Binder design against a pyridoxal phosphate homeostasis protein

A leucine on a surface helix marks this site on the target, a pyridoxal phosphate homeostasis protein from unclassified Gammaproteobacteria. Lysines, glutamines and a phenylalanine surround it, and a 64-residue minibinder with four helices lies across it. The structures here are computed, and so is every effect on binding, which reflects a prediction model's rating of the interface and no measurement.

Target sequence: MSIISQLSTINRHIRTLEKKYHRTHNSVALLAVTKKQPAEKIREAYNAGQHLFAENYVQEALSKQIALRDLNIEWHFIGNIQSNKTKLIAENFSWVHSVNRLSIAEKLNQYRESIKKILNVCIEVNIDEEKTKSGVLPNDVFELAKKITGLKYLKLRGLMIIPEKNNSKAFQKTFLLQQQLIQRGLSLDTLSMGLSADFEAAIAAGSTIVRIGTAIFGER

Starting binder: MEPSEKDVDDVARQLRKLFGEFLDRDEDIKKVARAAAKKEGGDLEAFLESGLFAKAVRAVRAAR

Backbone model:
């Protein structure tokens, strides 16, 4: 199947699921995950209408961004943030989904100040509460979120999760957590949750961004 | 058709067990439980997977 055919199929599926689960039309965005994909496949997807792309690894992303600089791509960073890579991330992405501590948020804000452009961010939540996993424990999310709203060059948009397989309540828990934050005064509009295998359940639970890779690009 | 208070209490107990950390006001739990009891006959798993859970939670918050 071609990339254009796969994108068409997935977008129709998302629109169908929005109706099925009582979601507003176009309330769910498709974010194409491009880790380990060559720039040529990204260009093919862009020419088919896909403008939102996500990368996991800074150095890989930078080389592709150079090759694709003629395109108007919205680049999202969804990988683990190493402290020494925050400058490169802040300068080359307009969204960061994986903020999990204040020191990272402060560095991103500092580097965005130098270019006078707001960076959209999500807090990565350790919704499984696994001690070896990245992300903020649910009980700590509000304090980090409050501190992020004080950073002039960041816009906190919402939450992101990468739940373990078989955590069947992860999406509902994340949705509830965001509703608690909104009730406590935060202006949040984004739930980044749902991958190729489970985005239907994520959409039913209130996801606004689904992150899909191999279903678009095929196996590497 | 209004669900019985027993049915609502049964669903509320299940909601507290699953989501008590995240849905912590008893008034909110009872309102969501009532929605589940109305729409899915008290089948909480079906309700959670239907999109109606998210709608119910948004409605409870909006009413404040």
């Amino acid at each position: 199947m071609s990339i254009i055919s796969q994108l068409s199929t997935i977008n129709r599926h998302i629109r169908t699921l929005e109706k099925k689960y009582h979601r507003t039309h176009n309330s769910v965005a498709l974010l194409a995950v491009t880790k380990k994909q060559p720039a040529e496949k990204i260009r093919e997807a862009y020419n088919a209408g896909q403008h939102l792309f996500a990368e996991n690894y800074v150095q890989e992303a930078l080389s592709k961004q150079i090759a694709l600089r003629d395109l108007n791509i919205e680049w999202h960073f969804i990988g683990n943030i190493q402290s020494n890579k925050t400058k490169l991330i802040a300068e080359n992405f307009s969204w960061v989904h994986s903020v999990n501590r204040l020191s990272i948020a402060e560095k991103l804000n500092q580097y965005r100040e130098s270019i006078k452009k707001i960076l959209n961010v999500c807090i990565e939540v350790n919704i499984d509460e696994e001690k070896t996993k990245s992300g903020v424990l649910p009980n700590d999310v509000f304090e980090l979120a409050k501190k992020i709203t004080g950073l002039k060059y960041l816009k906190l948009r919402g939450l992101m999760i990468i739940p373990e397989k078989n955590n069947s309540k992860a999406f509902q828990k994340t949705f509830l957590l965001q509703q608690q934050l909104i009730q406590r005064g935060l202006s949040l509009d984004t739930l980044s949750m749902g991958l190729s295998a489970d985005f239907e359940a994520a959409i039913a639970a209130g996801s606004t961004i689904v992150r899909i890779g191999t279903a678009i690009f095929g196996e590497r | 058709m209004e669900p019985s208070e027993k049915d609502v209490d049964d669903v509320a107990r299940q909601l507290r067990k699953l989501f008590g950390e995240f849905l912590d006001r008893d008034e909110d739990i009872k309102k969501v439980a009532r929605a589940a009891a109305k729409k899915e006959g008290g089948d909480l798993e079906a309700f959670l997977e239907s999109g109606l859970f998210a709608k119910a939670v948004r409605a409870v918050r909006a009413a404040r």

The central leucine is the target's Leu176. Each mutant carries one substitution in the binder and is compared with the running best, initially the starting design.

1. F19I replaces Phe19 on the binder's first helix, a ring that lies against the target's Lys169, Gln172, Lys173 and Leu176. The mutant ranks far lower. The model cannot place it on the target with confidence. A side chain branched at the beta carbon probably covers this patch poorly and suits the helix less well.

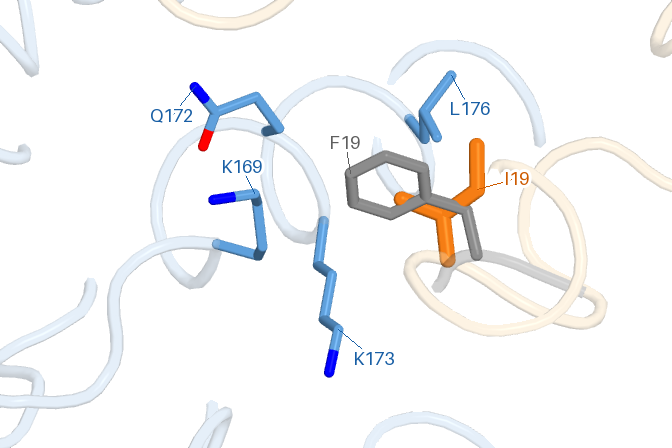
F19I beside the target's Lys169, Gln172, Lys173 and Leu176, with the old side chain gray, the new one orange and target residues blue. Each close-up shows one of several predicted models, with close polar atoms joined by dashes; the text follows the consensus of the predictions, so the two can differ.

2. L48F alters Leu48 on the binder's third helix, which touches the target's Lys169 and makes a backbone hydrogen bond with Gln172. This mutant is predicted to bind more weakly. The ring still meets Lys169, but the hydrogen bond goes, while binder Glu21 gains a backbone bond to the target's Gln180. The extra bulk may shift how the binder sits.

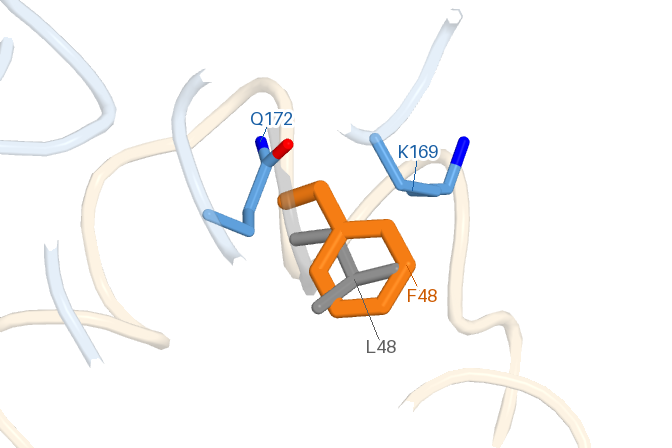
L48F with the target's Lys169 and Gln172.

3. F19D puts an acid in place of the ring that rests on the target's Lys169, Gln172, Lys173 and Leu176. By the score it is greatly inferior, and no reliable complex emerges. The nearby lysines might seem to invite a negative charge, but their stems are hydrocarbon, and a short carboxylate is presumably a poor cover for them and for Leu176.

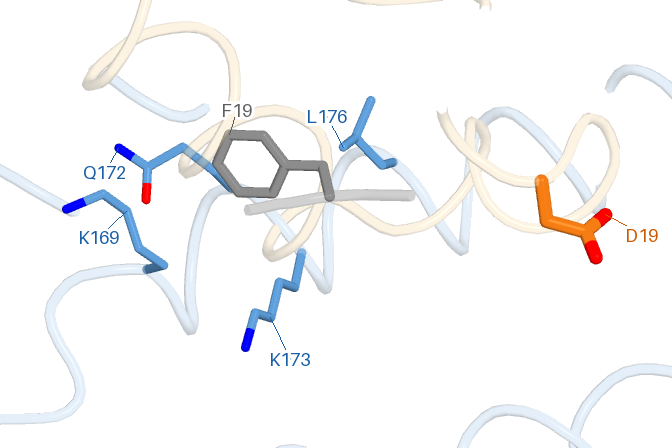
F19D laid onto the earlier design's pose, with the target's Lys169, Gln172, Lys173 and Leu176.

4. F22I changes the first helix's other phenylalanine, which contacts the target's Ile127, Pro138, Lys173, Leu176 and Leu177 and has a backbone hydrogen bond with Gln180. Predicted binding is much weaker. Isoleucine keeps the contacts along the target helix but no longer reaches Ile127 or Pro138. It seems too short to fill this hydrophobic pocket.

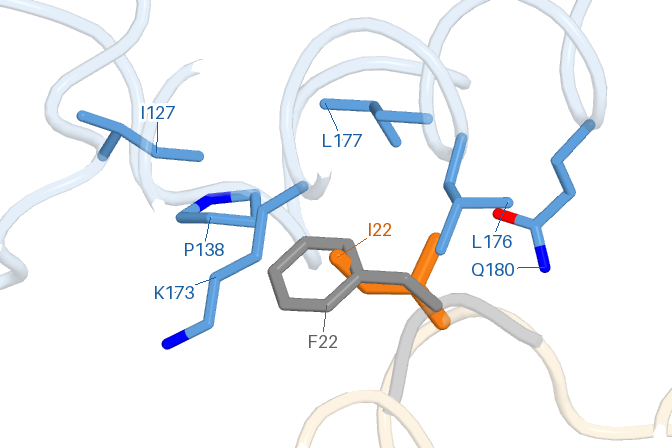
F22I among the target's Ile127, Pro138, Lys173, Leu176, Leu177 and Gln180.

5. E21P removes a first-helix glutamate that sits near a like charge, the target's Glu129. The ranking is essentially unchanged. The charge pairing disappears and Pro21 makes a backbone hydrogen bond with the target's Gln180. Either the repulsion matters little, or proline's cost to the helix offsets the relief.

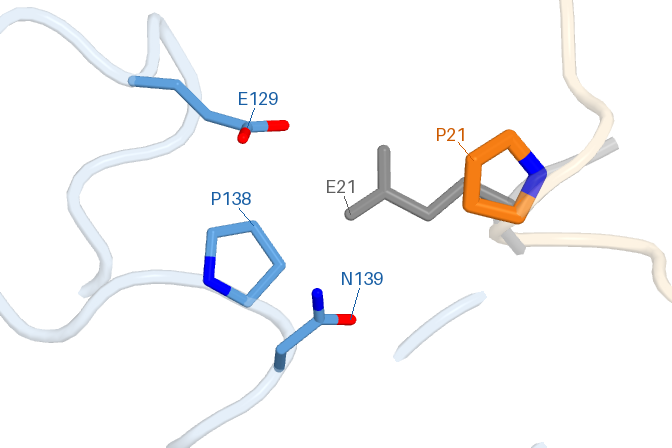
E21P near the target's Glu129, Pro138 and Asn139.

6. F19L tries leucine where the binder's ring meets the target's Lys169, Gln172, Lys173 and Leu176. It ranks lower, though less drastically than the isoleucine and aspartate mutants. Leu19 holds Gln172, Lys173 and Leu176 but loses Lys169. It probably mimics the base of phenylalanine without matching the ring's reach.

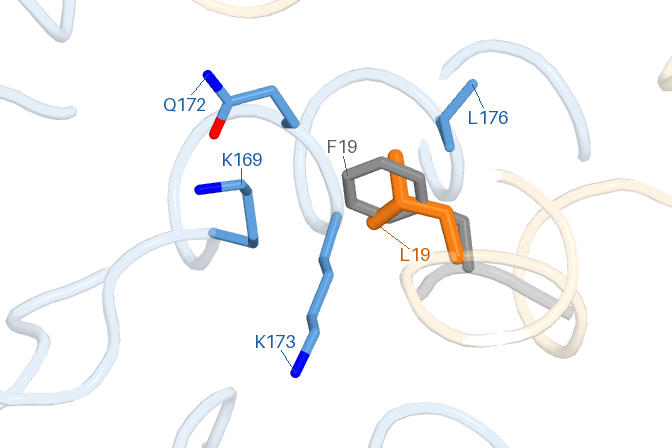
F19L against the target's Lys169, Gln172, Lys173 and Leu176.

7. L52S shortens Leu52, which leans on the target's His22 from the binder's fourth helix. The mutant is inferior by the score. Serine makes no lasting contact with the target, suggesting that nonpolar packing against this loop histidine is worth keeping.

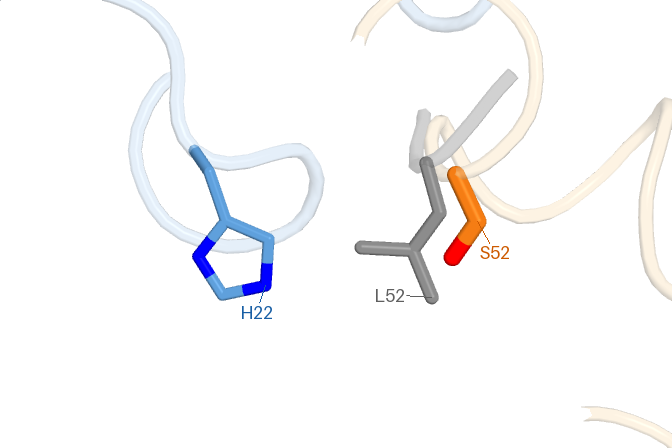
L52S beside the target's His22.

8. R64F exchanges the binder's terminal arginine, which lies along the target's Gln183 and hydrogen bonds to it. The mutant is predicted to bind far more weakly. Phenylalanine only grazes Gln183, and its ring cannot replace the hydrogen bond. A polar partner appears to matter here, although one lost pairing hardly explains so large a drop.

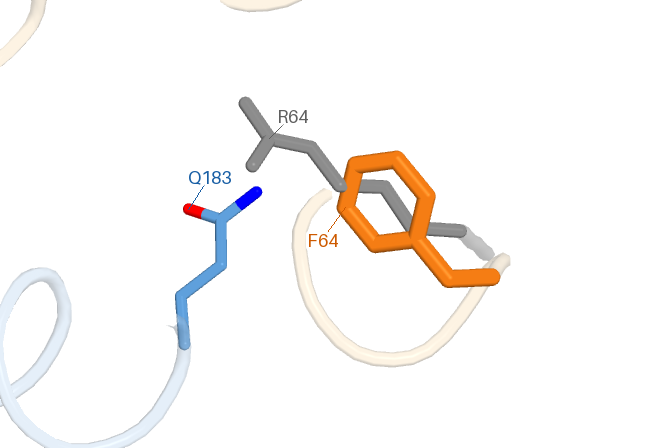
R64F next to the target's Gln183.

9. L48K places a positive charge where Leu48 touches the target's Lys169 and bonds through the backbone with Gln172. It ranks much lower, with no dependable binding arrangement. Repulsion from Lys169 is a plausible cause, and the new lysine could also disturb the salt bridge between Lys169 and binder Glu45.

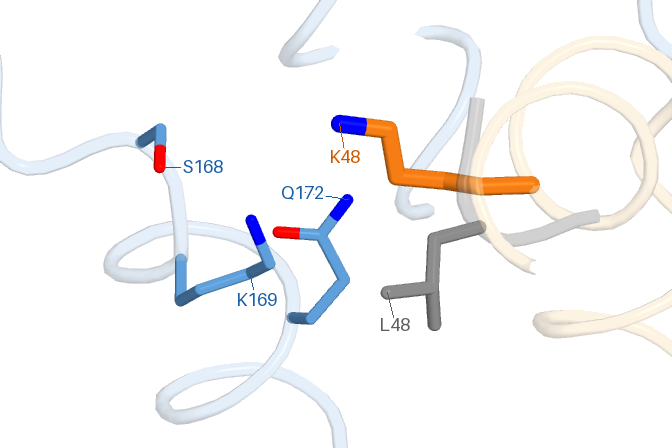
L48K laid onto the earlier design's pose, with the target's Ser168, Lys169 and Gln172.

10. D24H changes a binder loop aspartate that only brushes the target's Gln180. The score hardly moves. His24 forms a hydrogen bond with Gln180, while binder Arg61 stops packing against the target's Gln183. A hydrogen bond at the rim may add little because water is already a good partner there.

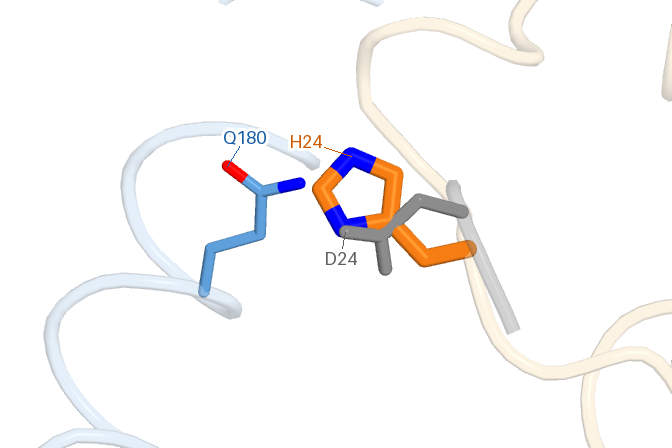
D24H with the target's Gln180.

11. R58K swaps basic residues on the fourth helix, where Arg58 rests on the target's Phe175. The two designs rank about level. Lysine keeps that contact, and Arg61 again loses its packing on the target's Gln183. Either long side chain seems able to cover the ring.

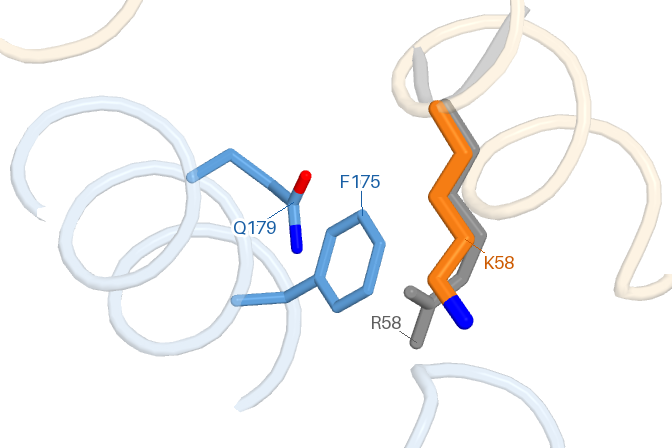
R58K near the target's Phe175 and Gln179.

12. L48S trims the leucine that touches the target's Lys169 and has the backbone bond with Gln172. Binding is predicted to be weaker. The bond survives but the Lys169 packing does not, and binder Phe22 and Arg61 lose their packing on the target's Ile127 and Gln183, respectively. With larger, smaller and charged replacements all ranking lower, leucine's size and nonpolar character appear to matter together.

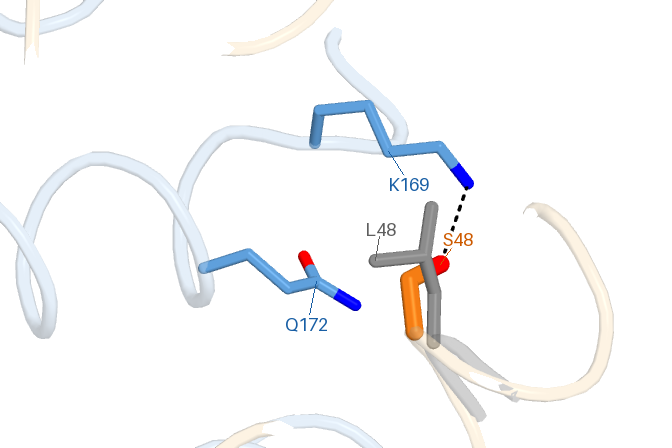
L48S with the target's Lys169 and Gln172.

13. R61L replaces a fourth-helix arginine that hydrogen bonds to the target's Gln179 and packs against both Gln179 and Gln183. The mutant is predicted to bind more tightly and becomes the running best. Leucine gives up the bond to Gln179, keeps both packing contacts and adds a backbone hydrogen bond with Gln183. A compact side chain may settle against the glutamine stems more easily than a flexible, charged one.

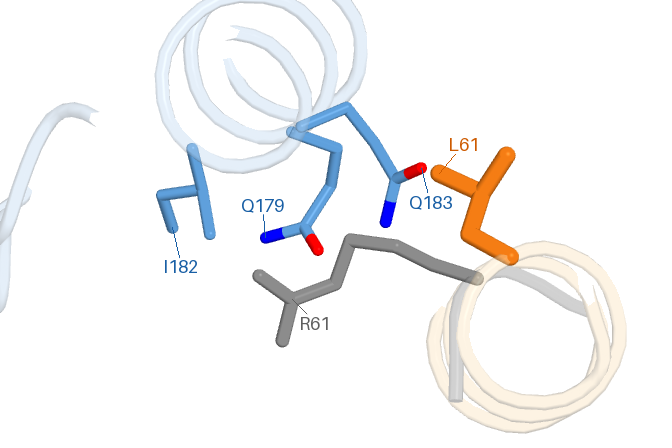
R61L among the target's Gln179, Ile182 and Gln183.

14. A54P, made on the R61L design, changes a fourth-helix alanine that touches the target's Phe175. It is superior by the score, so R61L/A54P is now the running best. Proline retains Phe175 and also reaches the target's Ala205. Its ring probably fills more nonpolar space, and proline is often tolerated near the start of a helix. The backbone bonds from binder Leu48 to Gln172 and Leu61 to Gln183 both vanish, so neither appears essential.

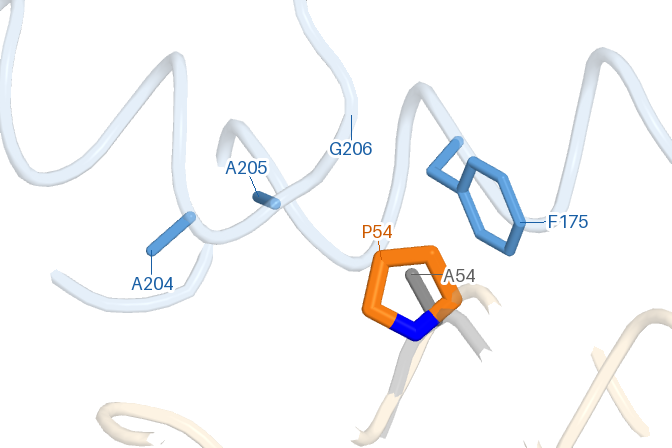
A54P beside the target's Phe175, Ala204, Ala205 and Gly206.

15. E49R reverses the charge of a third-helix residue that just skims the target's Tyr21 and Ala204. Predicted binding stays much the same, and the substitution is not kept. Arginine has the same marginal contacts, so charge here probably matters little.

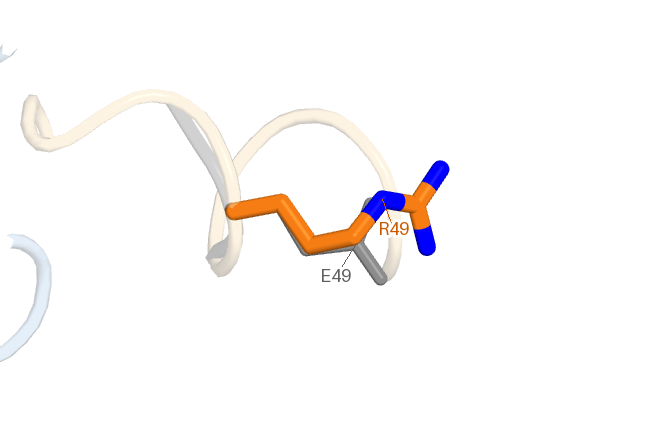
E49R, with no target residue close enough to be drawn.

16. A35E adds an acid on the binder's second helix, where alanine has no persistent contact with the target. The mutant ranks alongside the running best, which stays in place. Glutamate finds no steady partner either, as expected away from the interface.

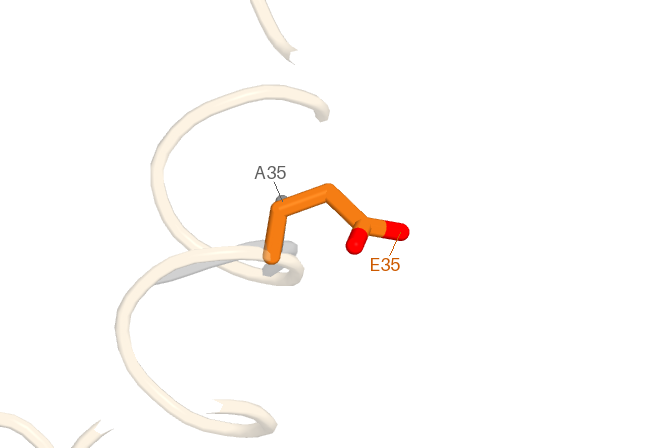
A35E, with no target residue near enough to show.

17. F19V puts valine in place of the ring on the target's Lys169, Gln172, Lys173 and Leu176. It is far inferior by the score, and the model finds no trustworthy placement. Like isoleucine, valine is beta-branched, and it is smaller still. Hydrophobicity alone seems insufficient without the right shape and reach.

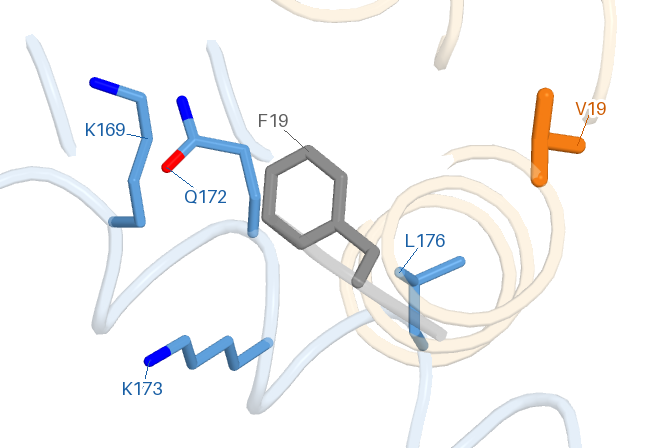
F19V laid onto the earlier design's pose, with the target's Lys169, Gln172, Lys173 and Leu176.

18. F22Y adds a hydroxyl to the ring that contacts the target's Ile127, Pro138, Lys173, Leu176 and Leu177, with its backbone bond to Gln180. The score is comparable, and the running best stands. Tyrosine loses Ile127 but keeps the rest. Since isoleucine loses Pro138 as well and fares much worse, an aromatic ring that reaches Pro138 may be what counts.

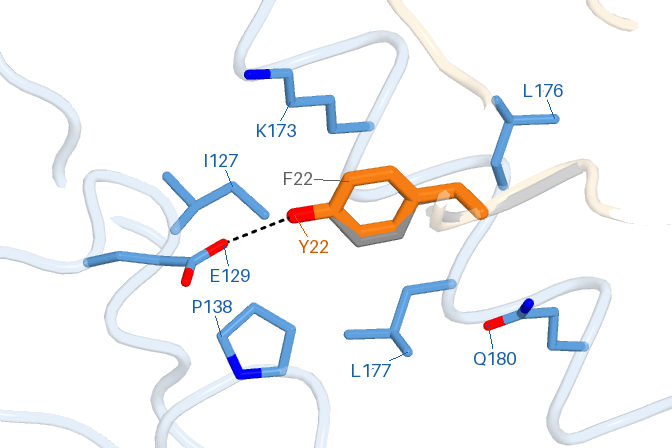
F22Y among the target's Ile127, Glu129, Pro138, Lys173, Leu176, Leu177 and Gln180.

The best design overall is R61L/A54P, which ranks higher than the start and has a confidently predicted interface.

Final binder: MEPSEKDVDDVARQLRKLFGEFLDRDEDIKKVARAAAKKEGGDLEAFLESGLFPKAVRAVLAAR

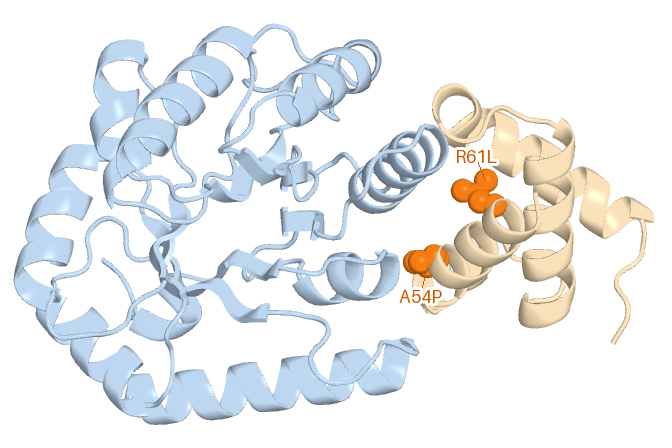
The final complex, with the target pale blue, the binder pale orange and the side chains of R61L/A54P as orange spheres.

For this target, the predictions favor two aromatic binder residues around its Leu176: phenylalanine at 19, spanning Lys169 to Leu176, and phenylalanine or tyrosine at 22, reaching Pro138. They favor leucine at binder position 48 against Lys169 and at 52 against His22. Along the fourth helix, proline at 54 suits Phe175 and Ala205, arginine or lysine at 58 covers Phe175, and leucine at 61 suits Gln179 and Gln183. The terminal Arg64 supplies a hydrogen bond to Gln183.

The changes to avoid, by these predictions, are aliphatic or acidic residues at binder position 19, isoleucine at 22, a positive charge or a marked change of size at 48, serine at 52 and phenylalanine at 64. Positions 21, 24, 35 and 49 tolerate the substitutions tried, without a clear gain. Overall, close nonpolar fit, including against the stems of the target's lysines and glutamines, appears to count for more than added hydrogen bonds at the rim.